Fitting a helical minibinder to an MIT domain-containing protein from Myroides

A surface built from helices poses a mixed chemical problem. Aromatic and aliphatic side chains, which gain from being covered, lie beside glutamates, lysines and arginines, whose charges are costly to take out of water. A partner has to accommodate both kinds while following the shape of the helices beneath them. The target here, an MIT domain-containing protein from Myroides, presents such a surface to a minibinder of 67 residues. Every structure described is a prediction, and every change in binding is computed from those structures rather than measured.

Target sequence: MSIECIMHIEKSCQLKQELANEQLQKGNNDLAINYYIEAISRLEVLCASYKAYLKTGPKLYLQYIDISIKLVTLYRKEQETDKYKKLVSKLNSYIDNVKELINKDHEMSITLANFKLKLNNI

Starting binder sequence: MSKLEKQVITAALEGILAFADEMDPDAAAELASLTKMLKDPKISDEDFQKHSSRAIQILIDHVESNS

Modelled complex:
């Protein structure tokens, strides 16, 4: 995957997040969910790419977790219980893996711990 | 590539459950198979890179189909 492809996916991800946030502000939760799913699918391409990791560093994984937590919150609000439970379980496992990767970075470790606390209170 | 970096990449691929229902079923099945191969502790770095590159291409094709 080229650097140009990575940058294109990053731009597309940012656009989808902005669209999701806009729909959330308008109360259009179903549309916001769809745009967050599209943003998350782009982040999953980036998080699975070693070249994207070399470009951005481990903060990429924190971005993925942050946006995924927004989706969990919306699944809870919309009473999508099966999707909520499945995503919470996967994010808890993912967070534990990321914690091991970034354990030497104090600020990222605090951010990750705060994400885990937020996730478990939804 | 370290063992932990491989684990985080593999966990990202496993996290696709958020959109697996919207993905082409054949693509989702191949992605699941690739992810299982990436979890093999005996996988070589070369095979890891080959299979992860294929998995990423499947994800790119899915993202581009929704553009």

The starting binder uses its first and third helices. On the first, Glu5 lies against target Tyr50, Ala12 against target Cys47, and Ile16 and Phe19 against target Glu44. On the third, Ile56 meets target Ala48, Leu59 and Ile60 meet target Val45, and Val63 rests on target Ser41 and Arg42. Ile60 also reaches target Met1. Each round is compared with the working design, the best sequence up to that point.

Round 1 makes the substitution M1G. Should the binder carry it, its predicted affinity for the target holds steady. Binder Met1, in the loop at the start of the chain, has no lasting contact with the target, and Gly1 only grazes target Tyr50. The methionine seems to contribute little, and the working design stays as it is.

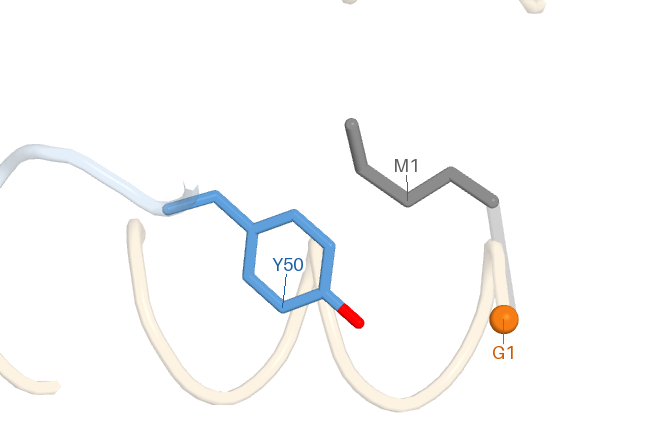
M1G near target Tyr50, with the old binder laid onto the new pose, the old side chain in gray, the new one in orange and the target in blue. In every panel, a dashed line is a polar contact in that particular model; a bond that most other predictions lack is treated as absent in the text.

In round 2, what V8F does to predicted binding is reduce it. Binder Val8, on the first helix, brushes target Tyr61, whereas Phe8 presses against target Tyr61, Val98 and Leu101. A ring among these hydrophobic neighbours looks reasonable, so the contacts alone do not explain the loss. Val8 is kept.

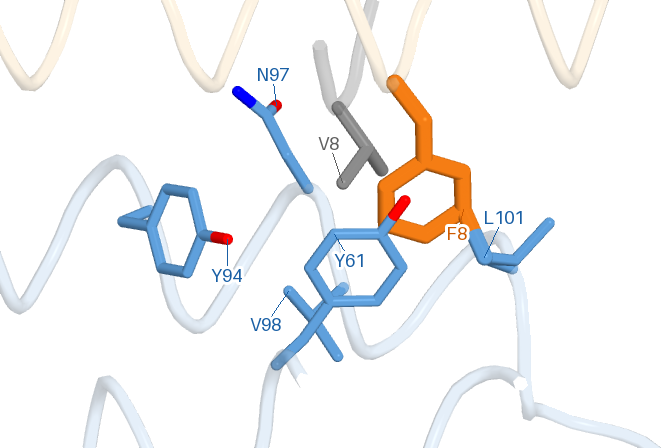
V8F with target Tyr61, Tyr94, Val98 and Leu101.

Carrying V8A and F19Y in round 3, the binder forms a modelled interaction weaker than that of the working design. Ala8 sits against target Tyr61, and binder Leu4 and Glu5 gain contacts with target Leu101 and Tyr53, respectively. Further along the first helix, however, the packing of Phe19 against target Glu44 gives way to a tyrosine that only skims Glu44 and Lys90. The added hydroxyl may be hard to accommodate, but the two effects cannot be separated. Neither substitution is retained.

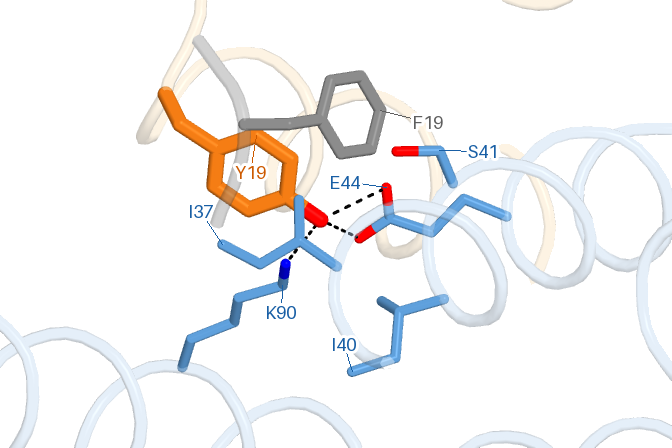
F19Y with target Ile37, Ile40, Glu44 and Lys90.

When L13E is applied in round 4, association with the target is expected to weaken sharply. Binder Leu13, on the first helix, makes only light contact with target Ala48, yet the glutamate variant cannot be placed on the target with confidence. A charge here may be poorly solvated, or may disturb the packing of the binder's own helices. The leucine stays.

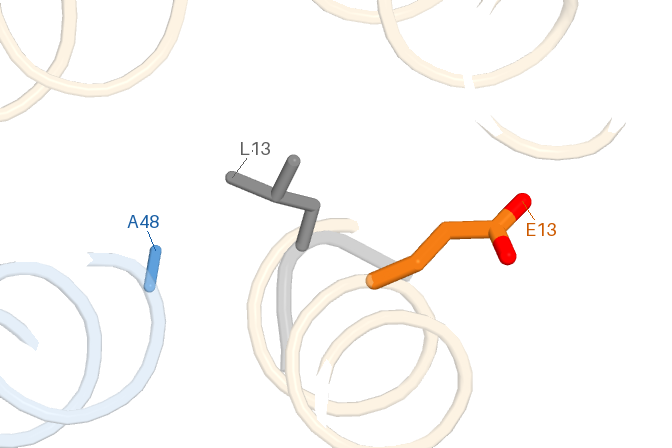
L13E beside target Ala48, with the variant laid onto the earlier design's pose.

Should the binder carry V63I, as in round 5, its computed affinity stays about level. On the third helix, Ile63 preserves the valine's contacts with target Ser41 and Arg42 and extends to Val45, while binder Leu4 picks up target Leu101. There appears to be room for an extra carbon but little reward for it, and the working design keeps valine.

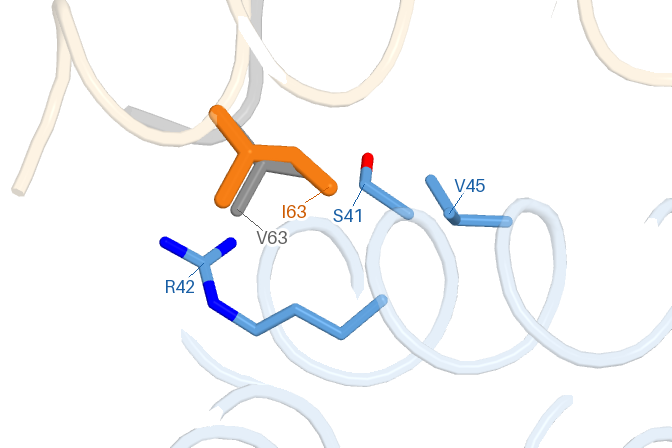
V63I with target Ser41, Arg42 and Val45.

The effect of V8Y in round 6 is to reduce predicted binding. Where binder Val8 lightly touches target Tyr61, the tyrosine variant has no reliable bound arrangement from which to read contacts. Since phenylalanine also loses ground, a large ring probably suits this position poorly, with or without a hydroxyl. The substitution is set aside.

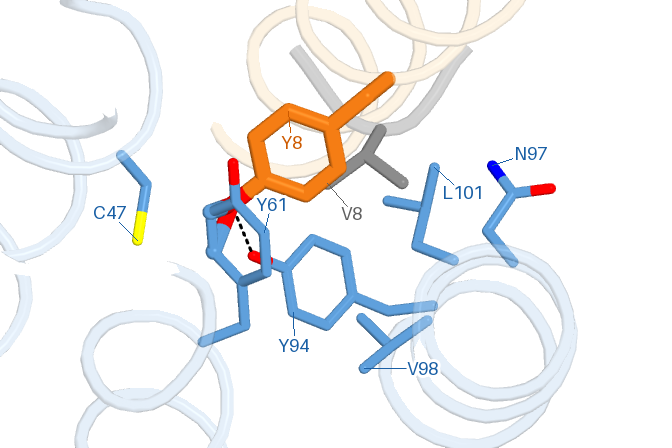
V8Y with target Cys47, Tyr61, Tyr94 and Leu101.

With I9Y and V63D together in round 7, the binder forms a predicted interaction far weaker than that of the working design. Binder Ile9, on the first helix, originally grazes target Ala48, and Val63 lies against target Ser41 and Arg42. The placement of the variant is uncertain. An aspartate might seem a natural partner for the arginine, but it removes a nonpolar surface and favors helices poorly, while the tyrosine adds bulk. Either could be responsible, and both are dropped.

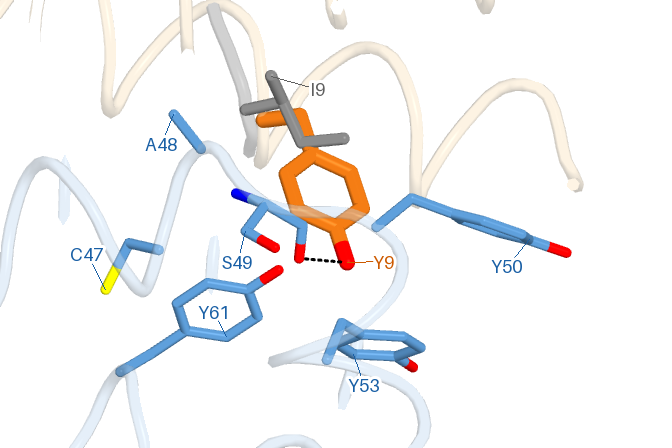
I9Y with target Cys47, Ala48, Tyr50 and Tyr53.

When V63I and S67Q are applied in round 8, modelled binding persists essentially unchanged. Binder Ile63 again covers target Ser41, Arg42 and Val45, and here also reaches the target's Ile9 and makes a backbone hydrogen bond to Arg42. In the binder's terminal loop, Gln67 brushes target Arg42 just as Ser67 does. The extra contacts bring no evident benefit, and neither substitution is carried forward.

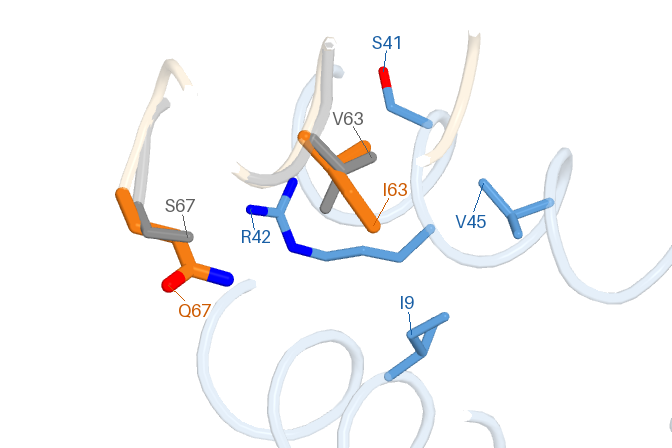
V63I and S67Q with target Ile9, Ser41, Arg42 and Val45.

In round 9, what the pair V8L and I9F does to computed binding is lower it. Binder Val8 and Ile9 make glancing contacts with target Tyr61 and Ala48, respectively, and the variant yields no dependable model of the complex. Both replacements remain hydrophobic, which suggests a problem of size or shape at one or both positions. The working design is unchanged.

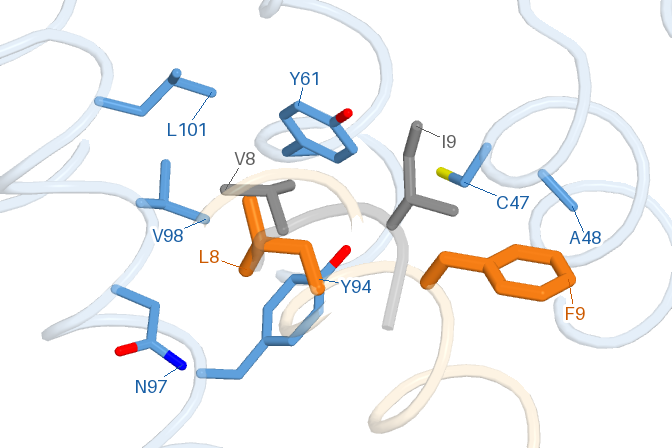
V8L and I9F with target Cys47, Ala48, Tyr61, Tyr94 and Leu101.

Carrying Q7Y and V63K in round 10, the binder is predicted to hold the target far more weakly than the working design does. Binder Gln7, on the first helix, has no consistent partner, whereas Val63 rests on target Ser41 and Arg42. No trustworthy geometry emerges for the variant. Lysine would bring a positive charge close to the arginine, and both variants with a charge at position 63 fare badly, although each carries a second substitution that may share the blame. The pair is discarded.

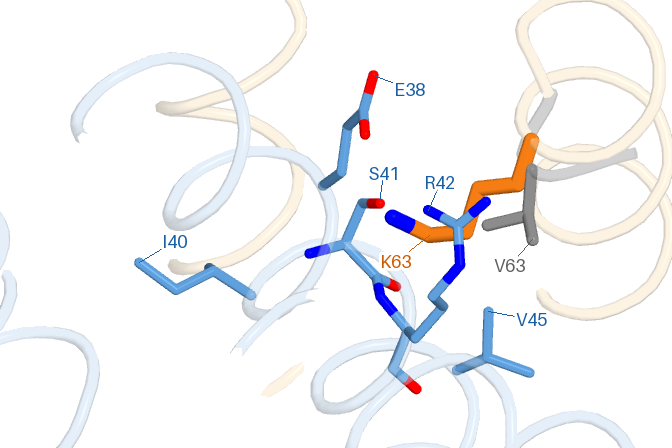
V63K with target Glu38, Ser41, Arg42 and Val45, the variant laid onto the earlier design's pose.

Should the binder carry A18I, the substitution of round 11, its predicted affinity rises. Ala18, on the first helix, makes no sustained contact with the target. Ile18 lies against target Lys90, Leu91 and Tyr94 and forms a backbone hydrogen bond to Lys90. The leucine, the tyrosine ring and the hydrocarbon stem of the lysine plausibly make a nonpolar seat that alanine is too short to reach. Nearby, binder Glu14 gains a hydrogen bond to target Asn97, and the backbone of binder Gly15 gains one to target Tyr64. A18I enters the working design.

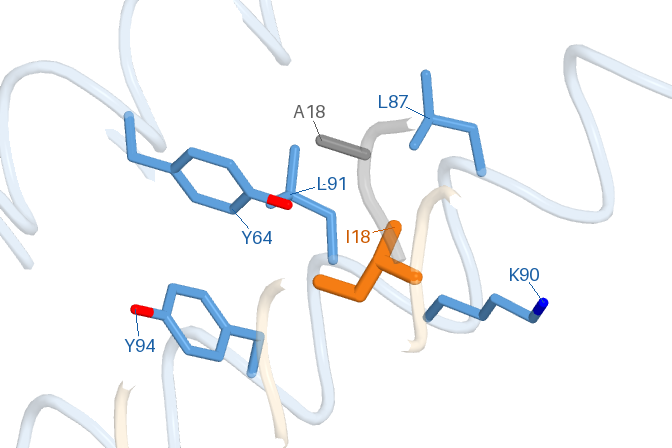
A18I with target Tyr64, Leu87, Lys90, Leu91 and Tyr94, the old binder laid onto the new pose.

When I16A is applied in round 12, binding is expected to strengthen greatly. Binder Ile16 and Ala16 both sit against target Glu44, and the one new contact is between binder Glu22 and target Ile37. So modest a change in contacts hardly accounts for the size of the gain. One reading is that the branched isoleucine props the first helix away from the target, while alanine, which also favors a helical backbone, lets it settle closer. The working design now carries I16A and A18I.

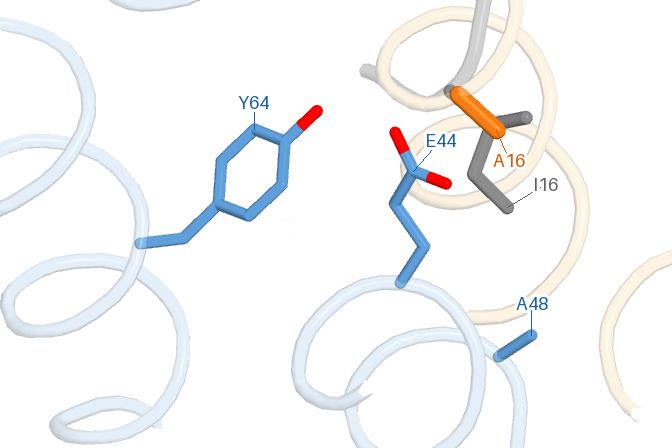
I16A with target Glu44, Ala48 and Tyr64.

What L17F does in round 13, relative to this working design, is reduce predicted binding. Binder Leu17, on the first helix, just reaches target Lys90. Phe17 keeps no regular contact with the target, and binder Leu59 loses its packing against target Glu44. That change on the third helix suggests that the ring alters how the binder's helices fit together. Leu17 is retained.

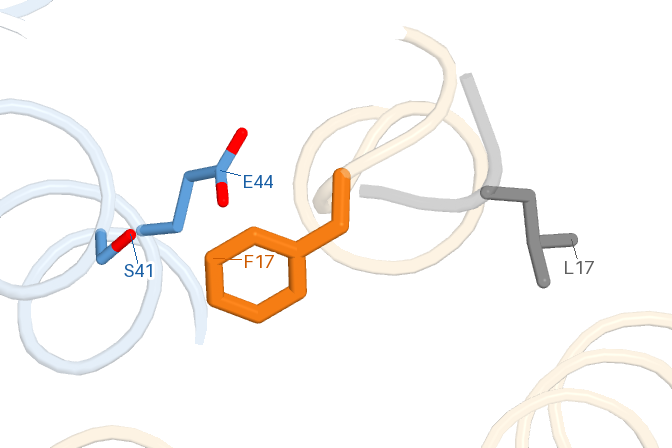
L17F with target Ser41 and Glu44, the old binder laid onto the new pose.

Carrying L17V in round 14, the binder forms a modelled interaction weaker than that of the working design. Val17 grazes target Lys90 much as leucine does, so the interface offers no explanation. With both a larger and a smaller side chain losing ground, the shape of leucine may matter mainly to the binder's own fold. It again stays.

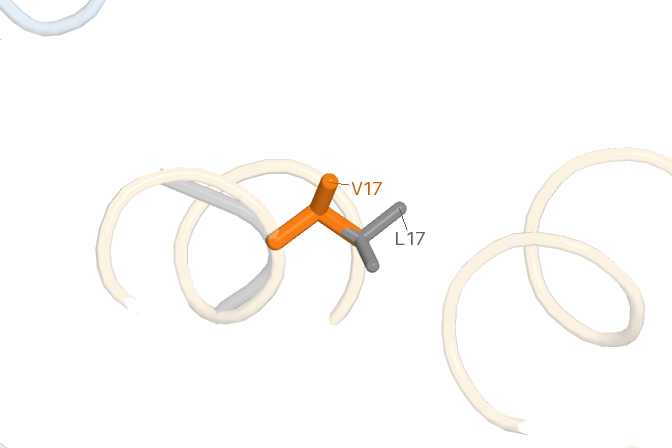
L17V on the binder, with no target residue close enough to be drawn.

When A11L and N66Q are applied in round 15, the hold on the target is predicted to strengthen. On the first helix, Ala11 only skims target Tyr94 and Leu101, whereas Leu11 nestles among Tyr61, Tyr94, Asn97, Val98 and Leu101, a largely hydrophobic patch. On the third helix, Gln66 keeps the hydrogen bond that Asn66 makes to target Arg42, adds one to Ser41 and lies against Glu38, presumably through its longer reach. Elsewhere, binder Gln7 meets target Leu101, binder Asp21 forms a salt bridge with target Lys86, and binder His62 hydrogen bonds to target Ser41. The credit cannot be divided between the substitutions, and both join the working design.

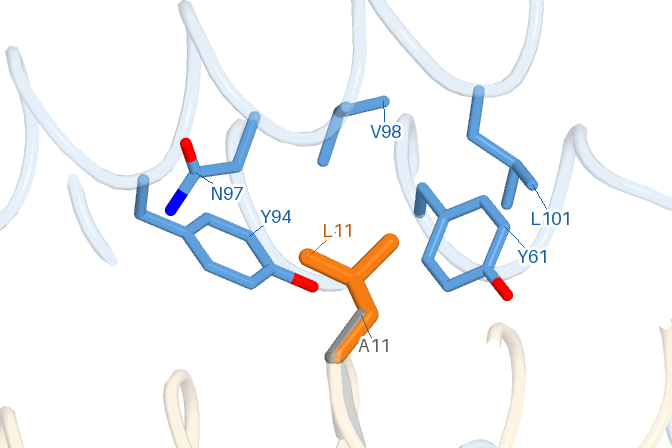
A11L with target Tyr61, Tyr94, Asn97, Val98 and Leu101.

Should the binder carry H62Y, as in round 16, its computed affinity remains about the same. His62, on the third helix, hydrogen bonds to target Ser41, and Tyr62 leans against that serine instead. The two kinds of contact may be of similar worth, or neither may count for much. Histidine is kept.

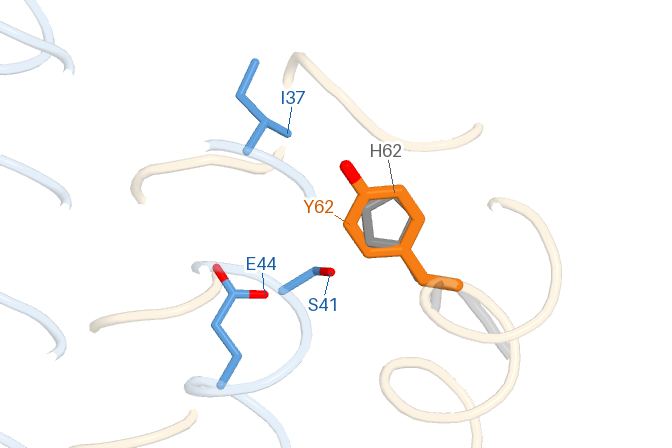
H62Y with target Ile37, Ser41 and Glu44.

In round 17, what H62Q does to predicted binding is essentially nothing. Binder Gln62 preserves the histidine's hydrogen bond to target Ser41, packs against that residue and adds a hydrogen bond to target Glu44. Such bonds often do little more than replace bonds to water, which would fit the tolerance seen at this position. The working design keeps His62.

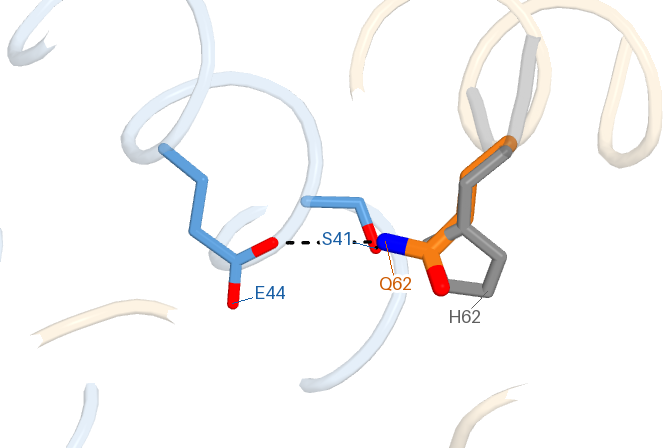
H62Q with target Ser41 and Glu44.

The best design of the series carries A11L, I16A, A18I and N66Q. It is predicted to bind far better than the starting sequence, and its interface is modelled with confidence.

Final binder sequence: MSKLEKQVITLALEGALIFADEMDPDAAAELASLTKMLKDPKISDEDFQKHSSRAIQILIDHVESQS

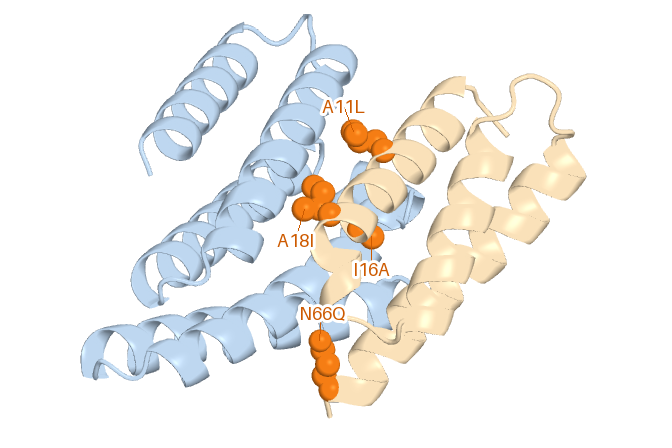
The whole final complex, with the target in pale blue, the binder in pale orange and the side chains that differ from the start as orange spheres.

The predictions favor a binder whose first helix carries most of the interface, with side chains sized to the surface they face. Position 18 benefits from an aliphatic group that reaches target Lys90, Leu91 and Tyr94. Leucine at position 11 fills the patch around target Tyr61, Tyr94 and Leu101, although its benefit is seen only together with Gln66. Position 16, over target Glu44, does much better with alanine than with isoleucine, and the small binder residues Ala12 and Gly15 lie along the same face. In the final model, binder Phe19 sits among target Ile40, Tyr64, Ser68, Leu71 and Leu87. Polar contacts border this strip, from binder Glu14, Asp21 and Glu22 to target Asn97, Lys86 and Tyr75, respectively.

On the third helix, the favored design lays aliphatic residues at positions 56, 59, 60 and 63 along the target from Ser41 to Ala48, with valine and isoleucine serving about equally at 63. Glutamine at 66 supplies hydrogen bonds to target Ser41 and Arg42, and position 62 accepts histidine, tyrosine or glutamine. The predictions disfavor aromatic rings at binder position 8, glutamate at 13, and phenylalanine or valine in place of Leu17. On the less certain evidence of paired substitutions, they also argue against rings at 9, tyrosine at 19 and a charge of either sign at 63.